# Side-chain replacements in a minibinder against a bacterial acyl-CoA transferase

The binder covers a surface of helices and loops on a bacterial acyl-CoA transferase. Aromatic side chains and small alanines lie there among charged groups, so a partner meets both nonpolar and polar chemistry.

Target sequence: MWLPIRKHPQPVVVARHSRFNQILLGILLSFSSWLWAETNPHHIALIYAHTPEELSRILDQAEAWADARQSYPEQAIALVLHGNEANAFVKHNYQMYRALVDKAAKLDAFNVVDIKICETWMGINRIRRDQLPAFVDTVPFGPAEEERLIESGYQQF

Starting binder, 65 residues: SLEEERRFMRRLKKEVQAEAKAIDAEAKELAGGDPELQRRLYREFNLPLIAVFERAVDAFRASQQ

Here is the predicted structure of the unmutated complex.
């Protein structure tokens, strides 16, 4: 009388552990994505001296950040201009500030910076929108826009 | 004119950003999870795009003389 000497391996335990491991790994990868997203905050670059020279240094720093990153930024660095630094973007001053303006245009086009100019500043200085480059946006009151962004979670660049 | 400049810059920016996003996605795919290779590929693919942007802006300014 010939009976089977061996039974098939007991894969239930192995399959159960493998299935649980795959589920746990999938969950951990999902949480890692959420943690990664939470650690990449929006940034704002604050201007204190309100000079074209300070603005130029900030743009140089943003360029260096983008060069080190070597990937498409999902969020641009916010930059709100509401003092004398905004004069660098007035078209009749272009010859003096050509390098600054051209760098800003490039950084805007590649989503490195997002530049907003204060309409209140424009009104005080009699600057019309058509005297500013096409790539900048405007906001009604620059200080309030800065406060809004900071309160929404933007961190200093 | 200002309206011509606005249309040109908005269109150029839209096209550049779409291509830079596509380059980012392609670099990610080709790198196969290697972050250093991904950064190198993005840089190499993006250099010609930066040059195209700069030439387009220069050409537009020359035409507006």
């Amino acid at each position: 009388m010939w009976l089977p000497i061996r039974k098939h391996p007991q894969p239930v335990v192995v399959a159960r552990h493998s299935r649980f491991n795959q589920i746990l790994l999938g969950i951990l990868l999902s949480f890692s994505s959420w943690l990664w997203a939470e650690t990449n905050p929006h940034h704002i670059a604050l201007i204190y001296a309100h000079t074209p020279e300070e603005l130029s240094r900030i743009l140089d720093q943003a360029e260096a950040w983008a060069d080190a990153r070597q990937s498409y930024p999902e969020q641009a660095i916010a930059l709100v201009l509401h003092g004398n630094e905004a004069n660098a973007f007035v078209k009749h001053n272009y010859q003096m500030y050509r390098a600054l303006v051209d760098k800003a245009a490039k950084l805007d086009a590649f989503n490195v910076v997002d530049i907003k100019i204060c309409e209140t500043w424009m009104g005080i200085n009699r600057i019309r929108r058509d005297q500013l480059p096409a790539f900048v946006d405007t906001v009604p009151f620059g200080p309030a826009e800065e406060e809004r962004l900071i309160e929404s979670g933007y961190q200093q660049f | 004119s200002l309206e011509e400049e606005r249309r040109f810059m908005r269109r150029l920016k839209k096209e550049v950003q779409a291509e830079a996003k596509a380059i980012d996605a392609e670099a990610k795919e080709l790198a196969g999870g290697d972050p250093e290779l991904q950064r190198r590929l993005y840089r190499e693919f993006n250099l010609p795009l930066i040059a195209v942007f700069e030439r387009a802006v220069d050409a537009f300014r020359a035409s507006q003389q």

All structures and binding outcomes here are predicted from modeled complexes, not measured. The binder meets the target with two helices. Each trial is compared with the parent, the best design up to that point, and a replacement is carried forward only where stated.

## Trial 1: K21M

K21M is a probable large impairment to binding. In helix 1, both lysine and methionine lie against target Y72, but the binder settles differently, and its R43 leaves target Q70 while other contacts form. The local contacts do not explain so large a loss.

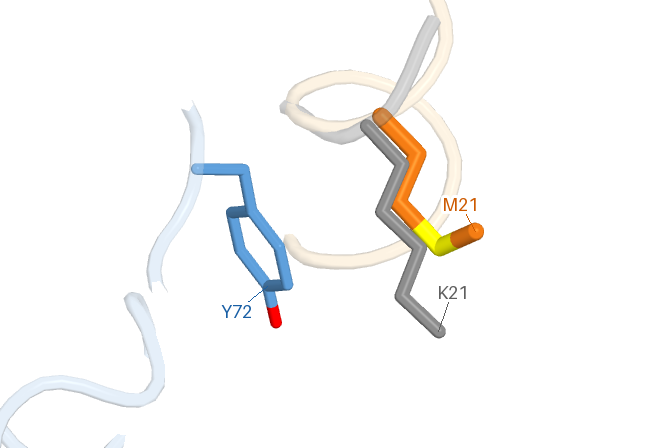
K21M beside target Y72, with the old side chain gray, the new one orange and target residues blue. Each close-up shows one of several predicted models, with close polar atoms joined by dashes; the text goes by what most predictions agree on, which may be fewer bonds.

## Trial 2: R39S

With R39S, the design likely ranks below the parent as a binder. The arginine in helix 2 rests against target Q70, whereas serine only grazes target R69 and Q70. Reaching this loop seems to require a longer side chain.

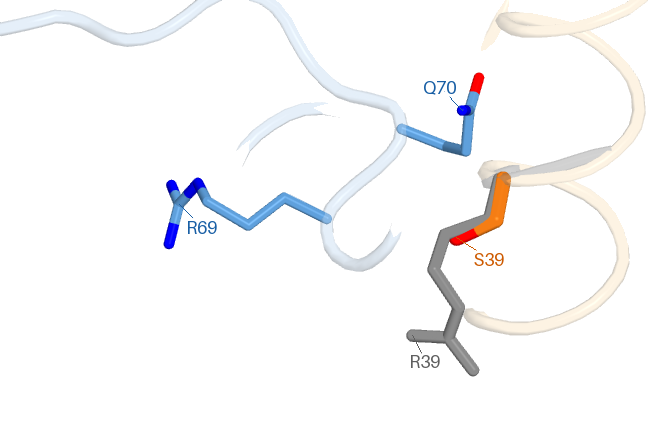
R39S with target R69 and Q70.

## Trial 3: F53M

The predicted consequence of F53M is greatly weakened binding. From helix 2, the phenylalanine covers target A105, K106, A109 and F110. With methionine, no reliable bound arrangement emerges. A flexible chain may be a poor substitute for a flat ring on this largely nonpolar patch.

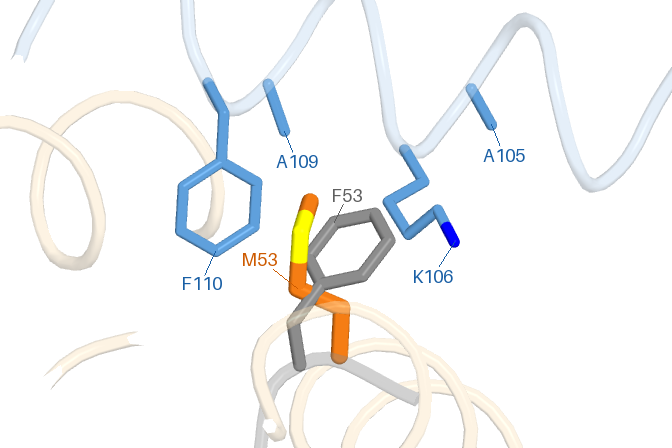
F53M with target A105, K106, A109 and F110.

## Trial 4: F53W

As far as binding goes, F53W is predicted to be highly detrimental. Tryptophan touches the same target residues as phenylalanine, but the binder moves and its R61 no longer lies against target Y94. Aromatic character is apparently not enough, and the larger ring may disturb the fit further along the helix.

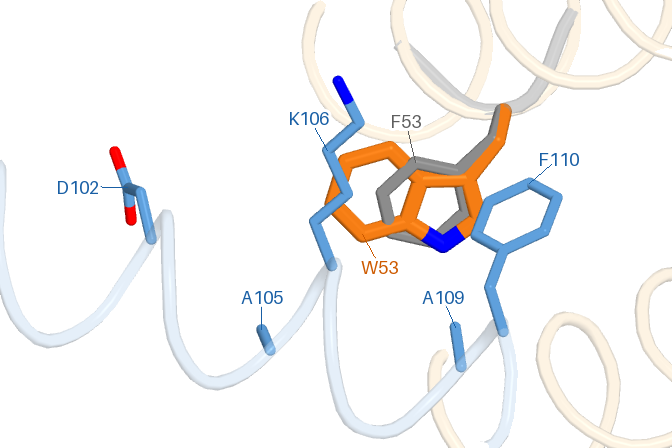
F53W with target A105, K106, A109 and F110.

## Trial 5: K13R

The modeled interface after K13R is plausibly much less stable. Arginine keeps this helix 1 position's salt bridge to target D108. However, the binder repositions: despite gains elsewhere, its M9 leaves target A134 and its F53 leaves target F110. The broader charged group may be harder to accommodate than lysine's compact amine.

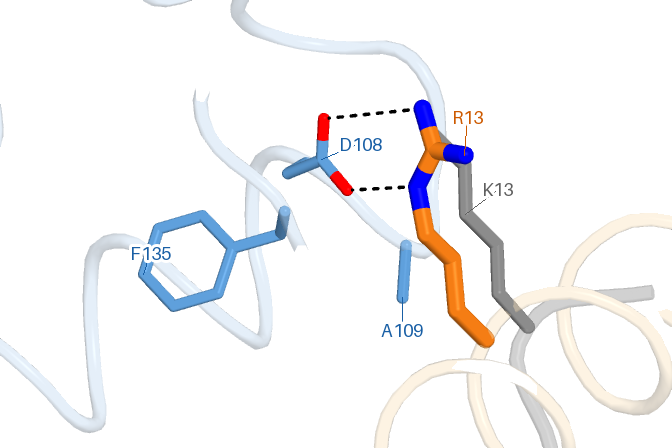
K13R with target D108, A109 and F135.

## Trial 6: I50G

I50G is a probable impairment to binding. The isoleucine in helix 2 presses against target F110, which glycine hardly reaches. A new salt bridge from binder E54 to target K106 does not appear to compensate. Glycine removes nonpolar surface and tends to destabilize helices, and either effect could contribute.

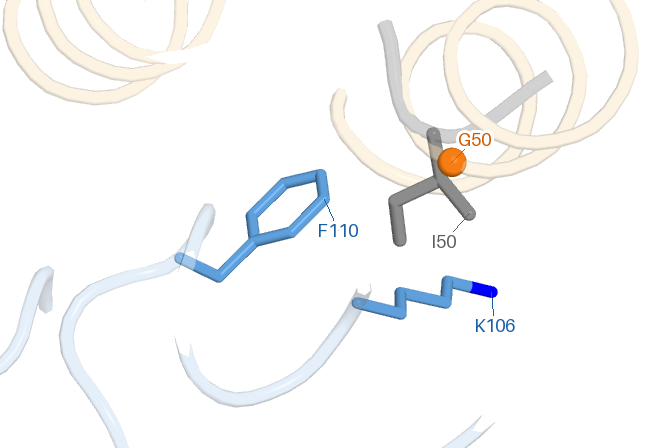
I50G with target K106 and F110.

## Trial 7: R61Y

With R61Y, the design likely ranks far below the parent as a binder. The arginine in helix 2 hydrogen-bonds to target Y94 and forms a salt bridge with target D102. Tyrosine touches target Y94 and P133 but makes neither bond, and binder D58 now sits near the like-charged target D102. This acidic spot seems to need a positive partner.

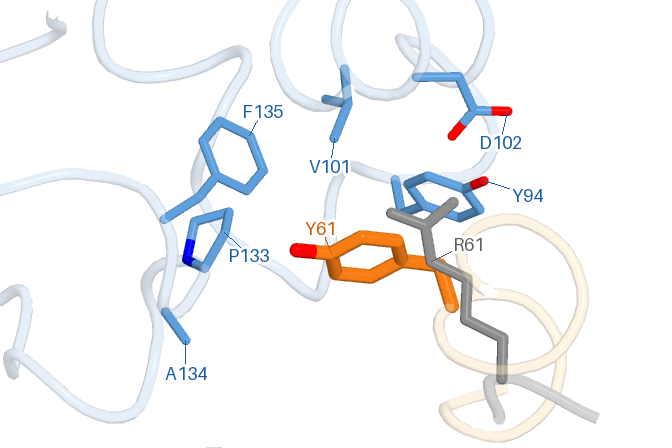
R61Y with target Y94, D102 and P133.

## Trial 8: F53L

The expected consequence of F53L is severely weakened binding. The phenylalanine's contacts with target A105, K106, A109 and F110 give way to a complex that cannot be modeled with confidence. Taken with methionine and tryptophan, leucine suggests that this site selects for the size and shape of a phenyl ring.

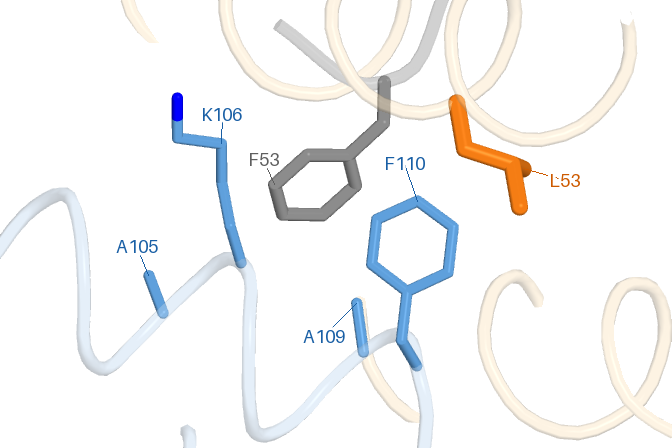
F53L with target A105, K106, A109 and F110.

## Trial 9: E54F

For binding the target, E54F is predicted to be beneficial. The glutamate in helix 2 scarcely meets target K106, while phenylalanine lies against both target D102 and K106. A ring can cover the hydrocarbon stems of charged residues, and removing a negative charge near target D102 may also help. As the binder adjusts, its A20 reaches target F110 and its F53 loses that contact. E54F is carried forward.

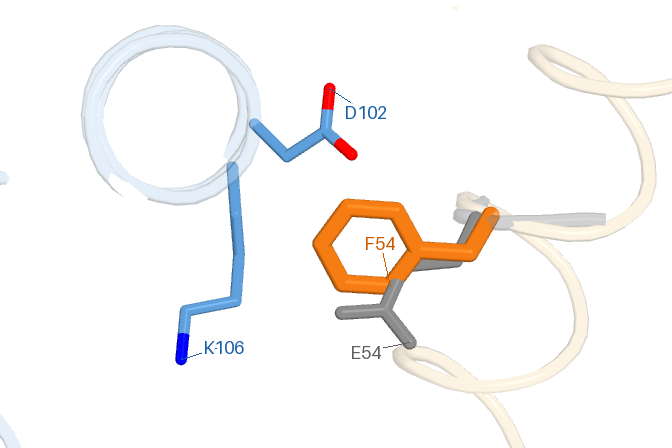
E54F with target D102 and K106.

## Trial 10: M9L

The modeled interface after M9L is plausibly far less stable. The methionine in helix 1 touches target A134, and with leucine the binder finds no dependable placement. A slender, unbranched chain may fit against this loop where a branched one cannot.

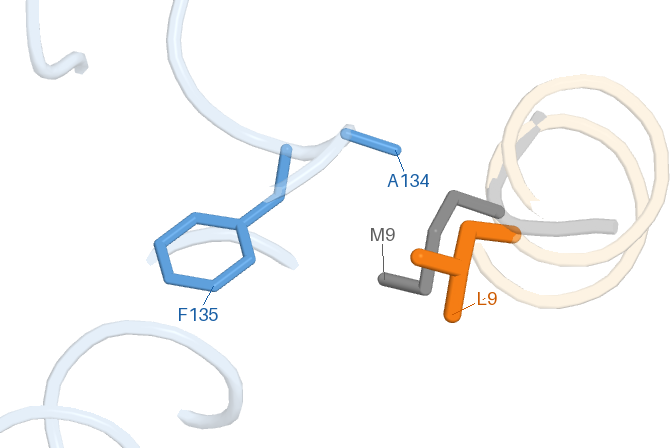
M9L with target A134 and F135.

## Trial 11: F54L

F54L is a probable major impairment to binding. Phenylalanine spans target D102 and K106, but the leucine variant has no convincing bound position. Since leucine also lacks the original glutamate's charge, the earlier gain probably depends on the ring and not just on charge removal.

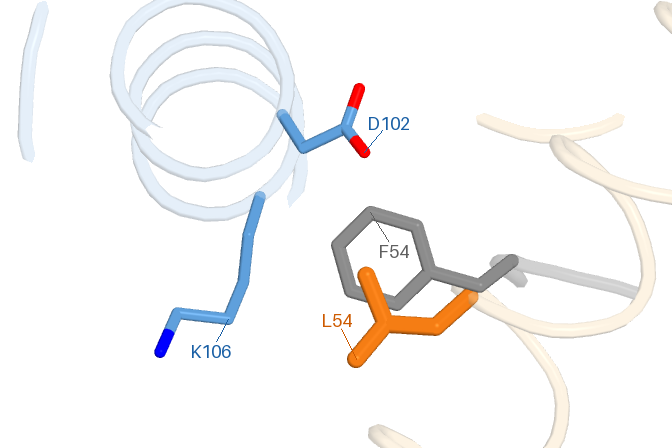
F54L with target D102 and K106.

## Trial 12: F45I

With F45I, the design likely ranks well below the parent as a binder, a large drop. This helix 2 phenylalanine has no persistent target contact, yet isoleucine leaves the docking uncertain. Interface contacts do not explain the result; the ring may support the binder's own fold.

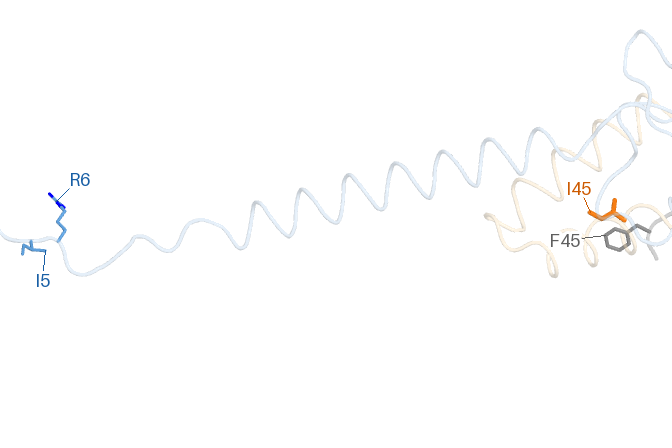
F45I with target I5 and R6.

## Trial 13: V16A

The predicted consequence of V16A is sharply weakened binding. The valine in helix 1 nestles against target W2, A109 and F110, and alanine yields no trustworthy complex. Removing two methyl groups probably leaves a gap in this nonpolar cluster.

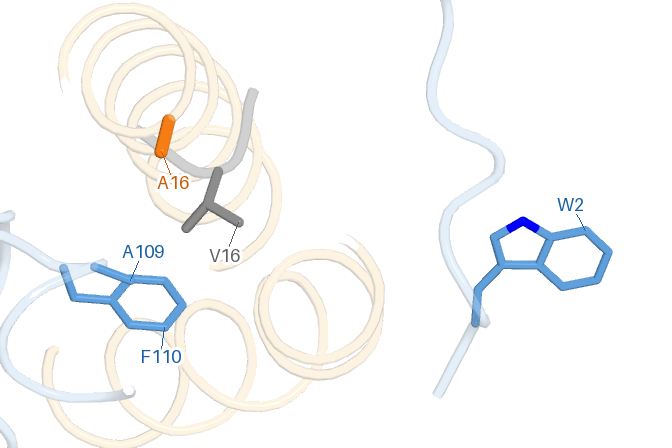
V16A with target W2, A109 and F110.

## Trial 14: L2F

As far as binding goes, L2F is expected to be beneficial. At the start of helix 1, leucine touches target R129 and D130; phenylalanine keeps both and extends to target A134. With the binder slightly or wholly reseated, its M9 meets target F135 and its D24 regains a hydrogen bond to the backbone of target Y72. The broader ring plausibly covers this edge of the site better. L2F is carried forward.

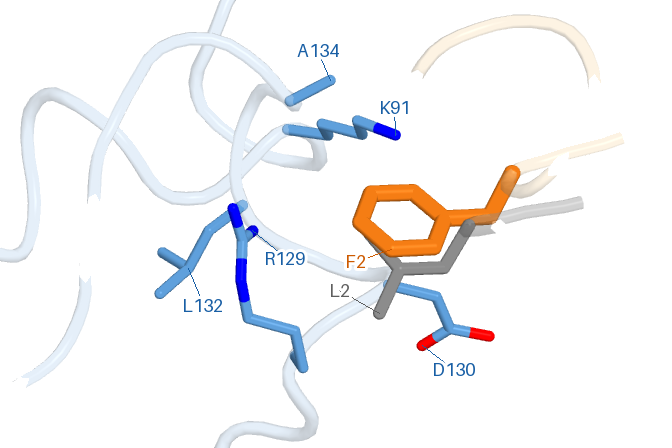
L2F with target R129, D130 and A134.

## Trial 15: D24A

The modeled interface after D24A is plausibly about as stable as before. The aspartate in helix 1 touches target S71 and Y72 and hydrogen-bonds to the latter's backbone. Alanine keeps only the S71 contact. The binder moves, and its Q17 and Y42 form hydrogen bonds to target Y72, which may offset the loss. The parent keeps D24.

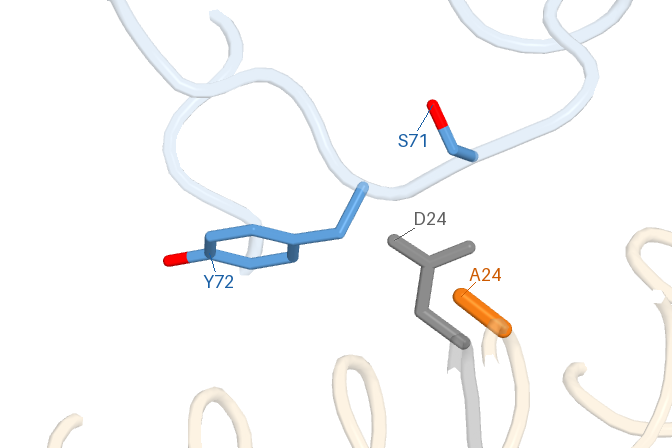
D24A with target S71 and Y72.

## Trial 16: D24E

D24E is a probable wash for binding. Glutamate preserves the contact with target S71 and the backbone hydrogen bond to target Y72, though it no longer rests against that tyrosine. Alongside the alanine result, this suggests a tolerant position. The parent again stays.

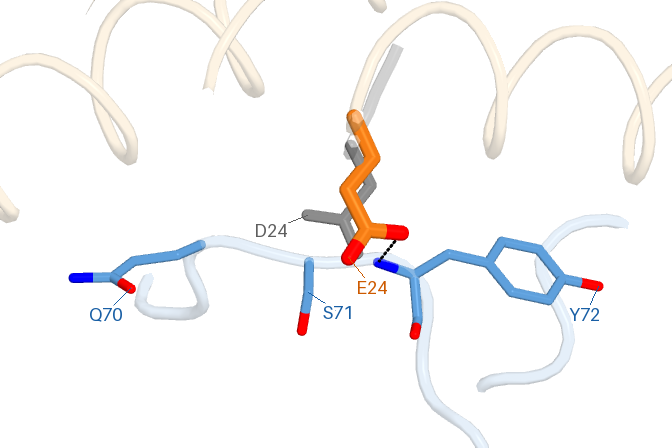
D24E with target Q70, S71 and Y72.

## Trial 17: R43E/I50L

With R43E/I50L, the design likely ranks far below the parent as a binder. In helix 2, glutamate still touches target Q70 but loses the backbone hydrogen bond that binder R43 has with it. Leucine keeps isoleucine's contact with target F110 and adds target K106, and the binder's placement changes. Charge reversal near target D67 or altered nonpolar shape could be responsible, but neither replacement is tested alone.

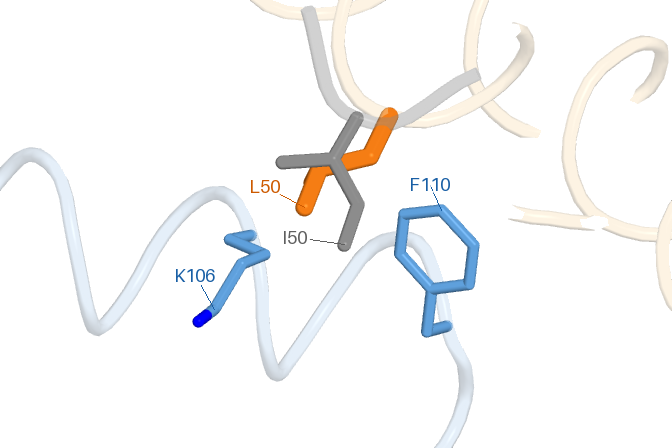
I50L with target K106 and F110.

## Trial 18: D24A/Y42F

The predicted consequence of D24A/Y42F is strengthened binding. Alanine again keeps only target S71, while phenylalanine in helix 2 retains the tyrosine's contacts with target Q70, S71 and Y72. Elsewhere, binder K13, Q38 and R39 gain contacts, and binder Q17 and K21 leave target Y72.

Because D24A alone is neutral, the comparison points to Y42F, at least when A24 is present. Dropping the hydroxyl may make the ring easier to bury, though the contacts do not settle this. Both replacements are carried forward.

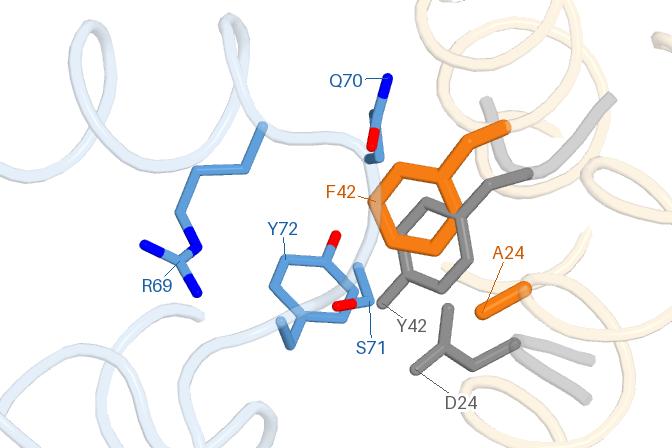
D24A/Y42F with target Q70, S71 and Y72.

## The resulting design

The best design overall carries L2F/D24A/Y42F/E54F. It is predicted to bind far better than the starting design, with a confidently modeled interface.

Final sequence: SFEEERRFMRRLKKEVQAEAKAIAAEAKELAGGDPELQRRLFREFNLPLIAVFFRAVDAFRASQQ

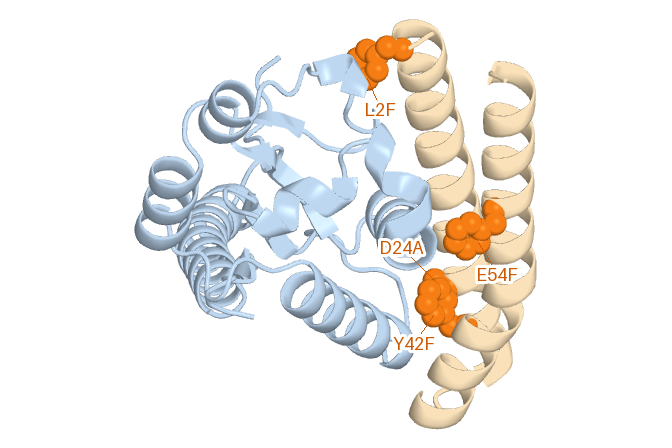
The whole final complex, with the target pale blue, the binder pale orange and side chains that differ from the start as orange spheres.

## What this target wants from a binder

The predictions favor a nonpolar center around target A109 and F110, covered by binder V16, I50 and F53, with phenylalanine preferred at 53. They also favor phenylalanine at binder position 54 over target D102 and K106, at 2 near target R129, D130 and A134, and, together with A24, at 42 against the target's Q70–Y72 loop.

Around these, the models prefer binder K13 paired with target D108, binder R61 with target Y94 and D102, an unbranched M9 near target F135, and a long side chain at binder position 39. Binder K21 and F45 are best retained, for reasons the contacts leave open, while position 24 accepts aspartate, glutamate or alanine.

The predictions argue against shrinking the central side chains, removing the positive charge at binder position 61, and combining R43E with I50L. Even conservative replacements deserve caution, since K13R, M9L and F53W all carry large predicted losses.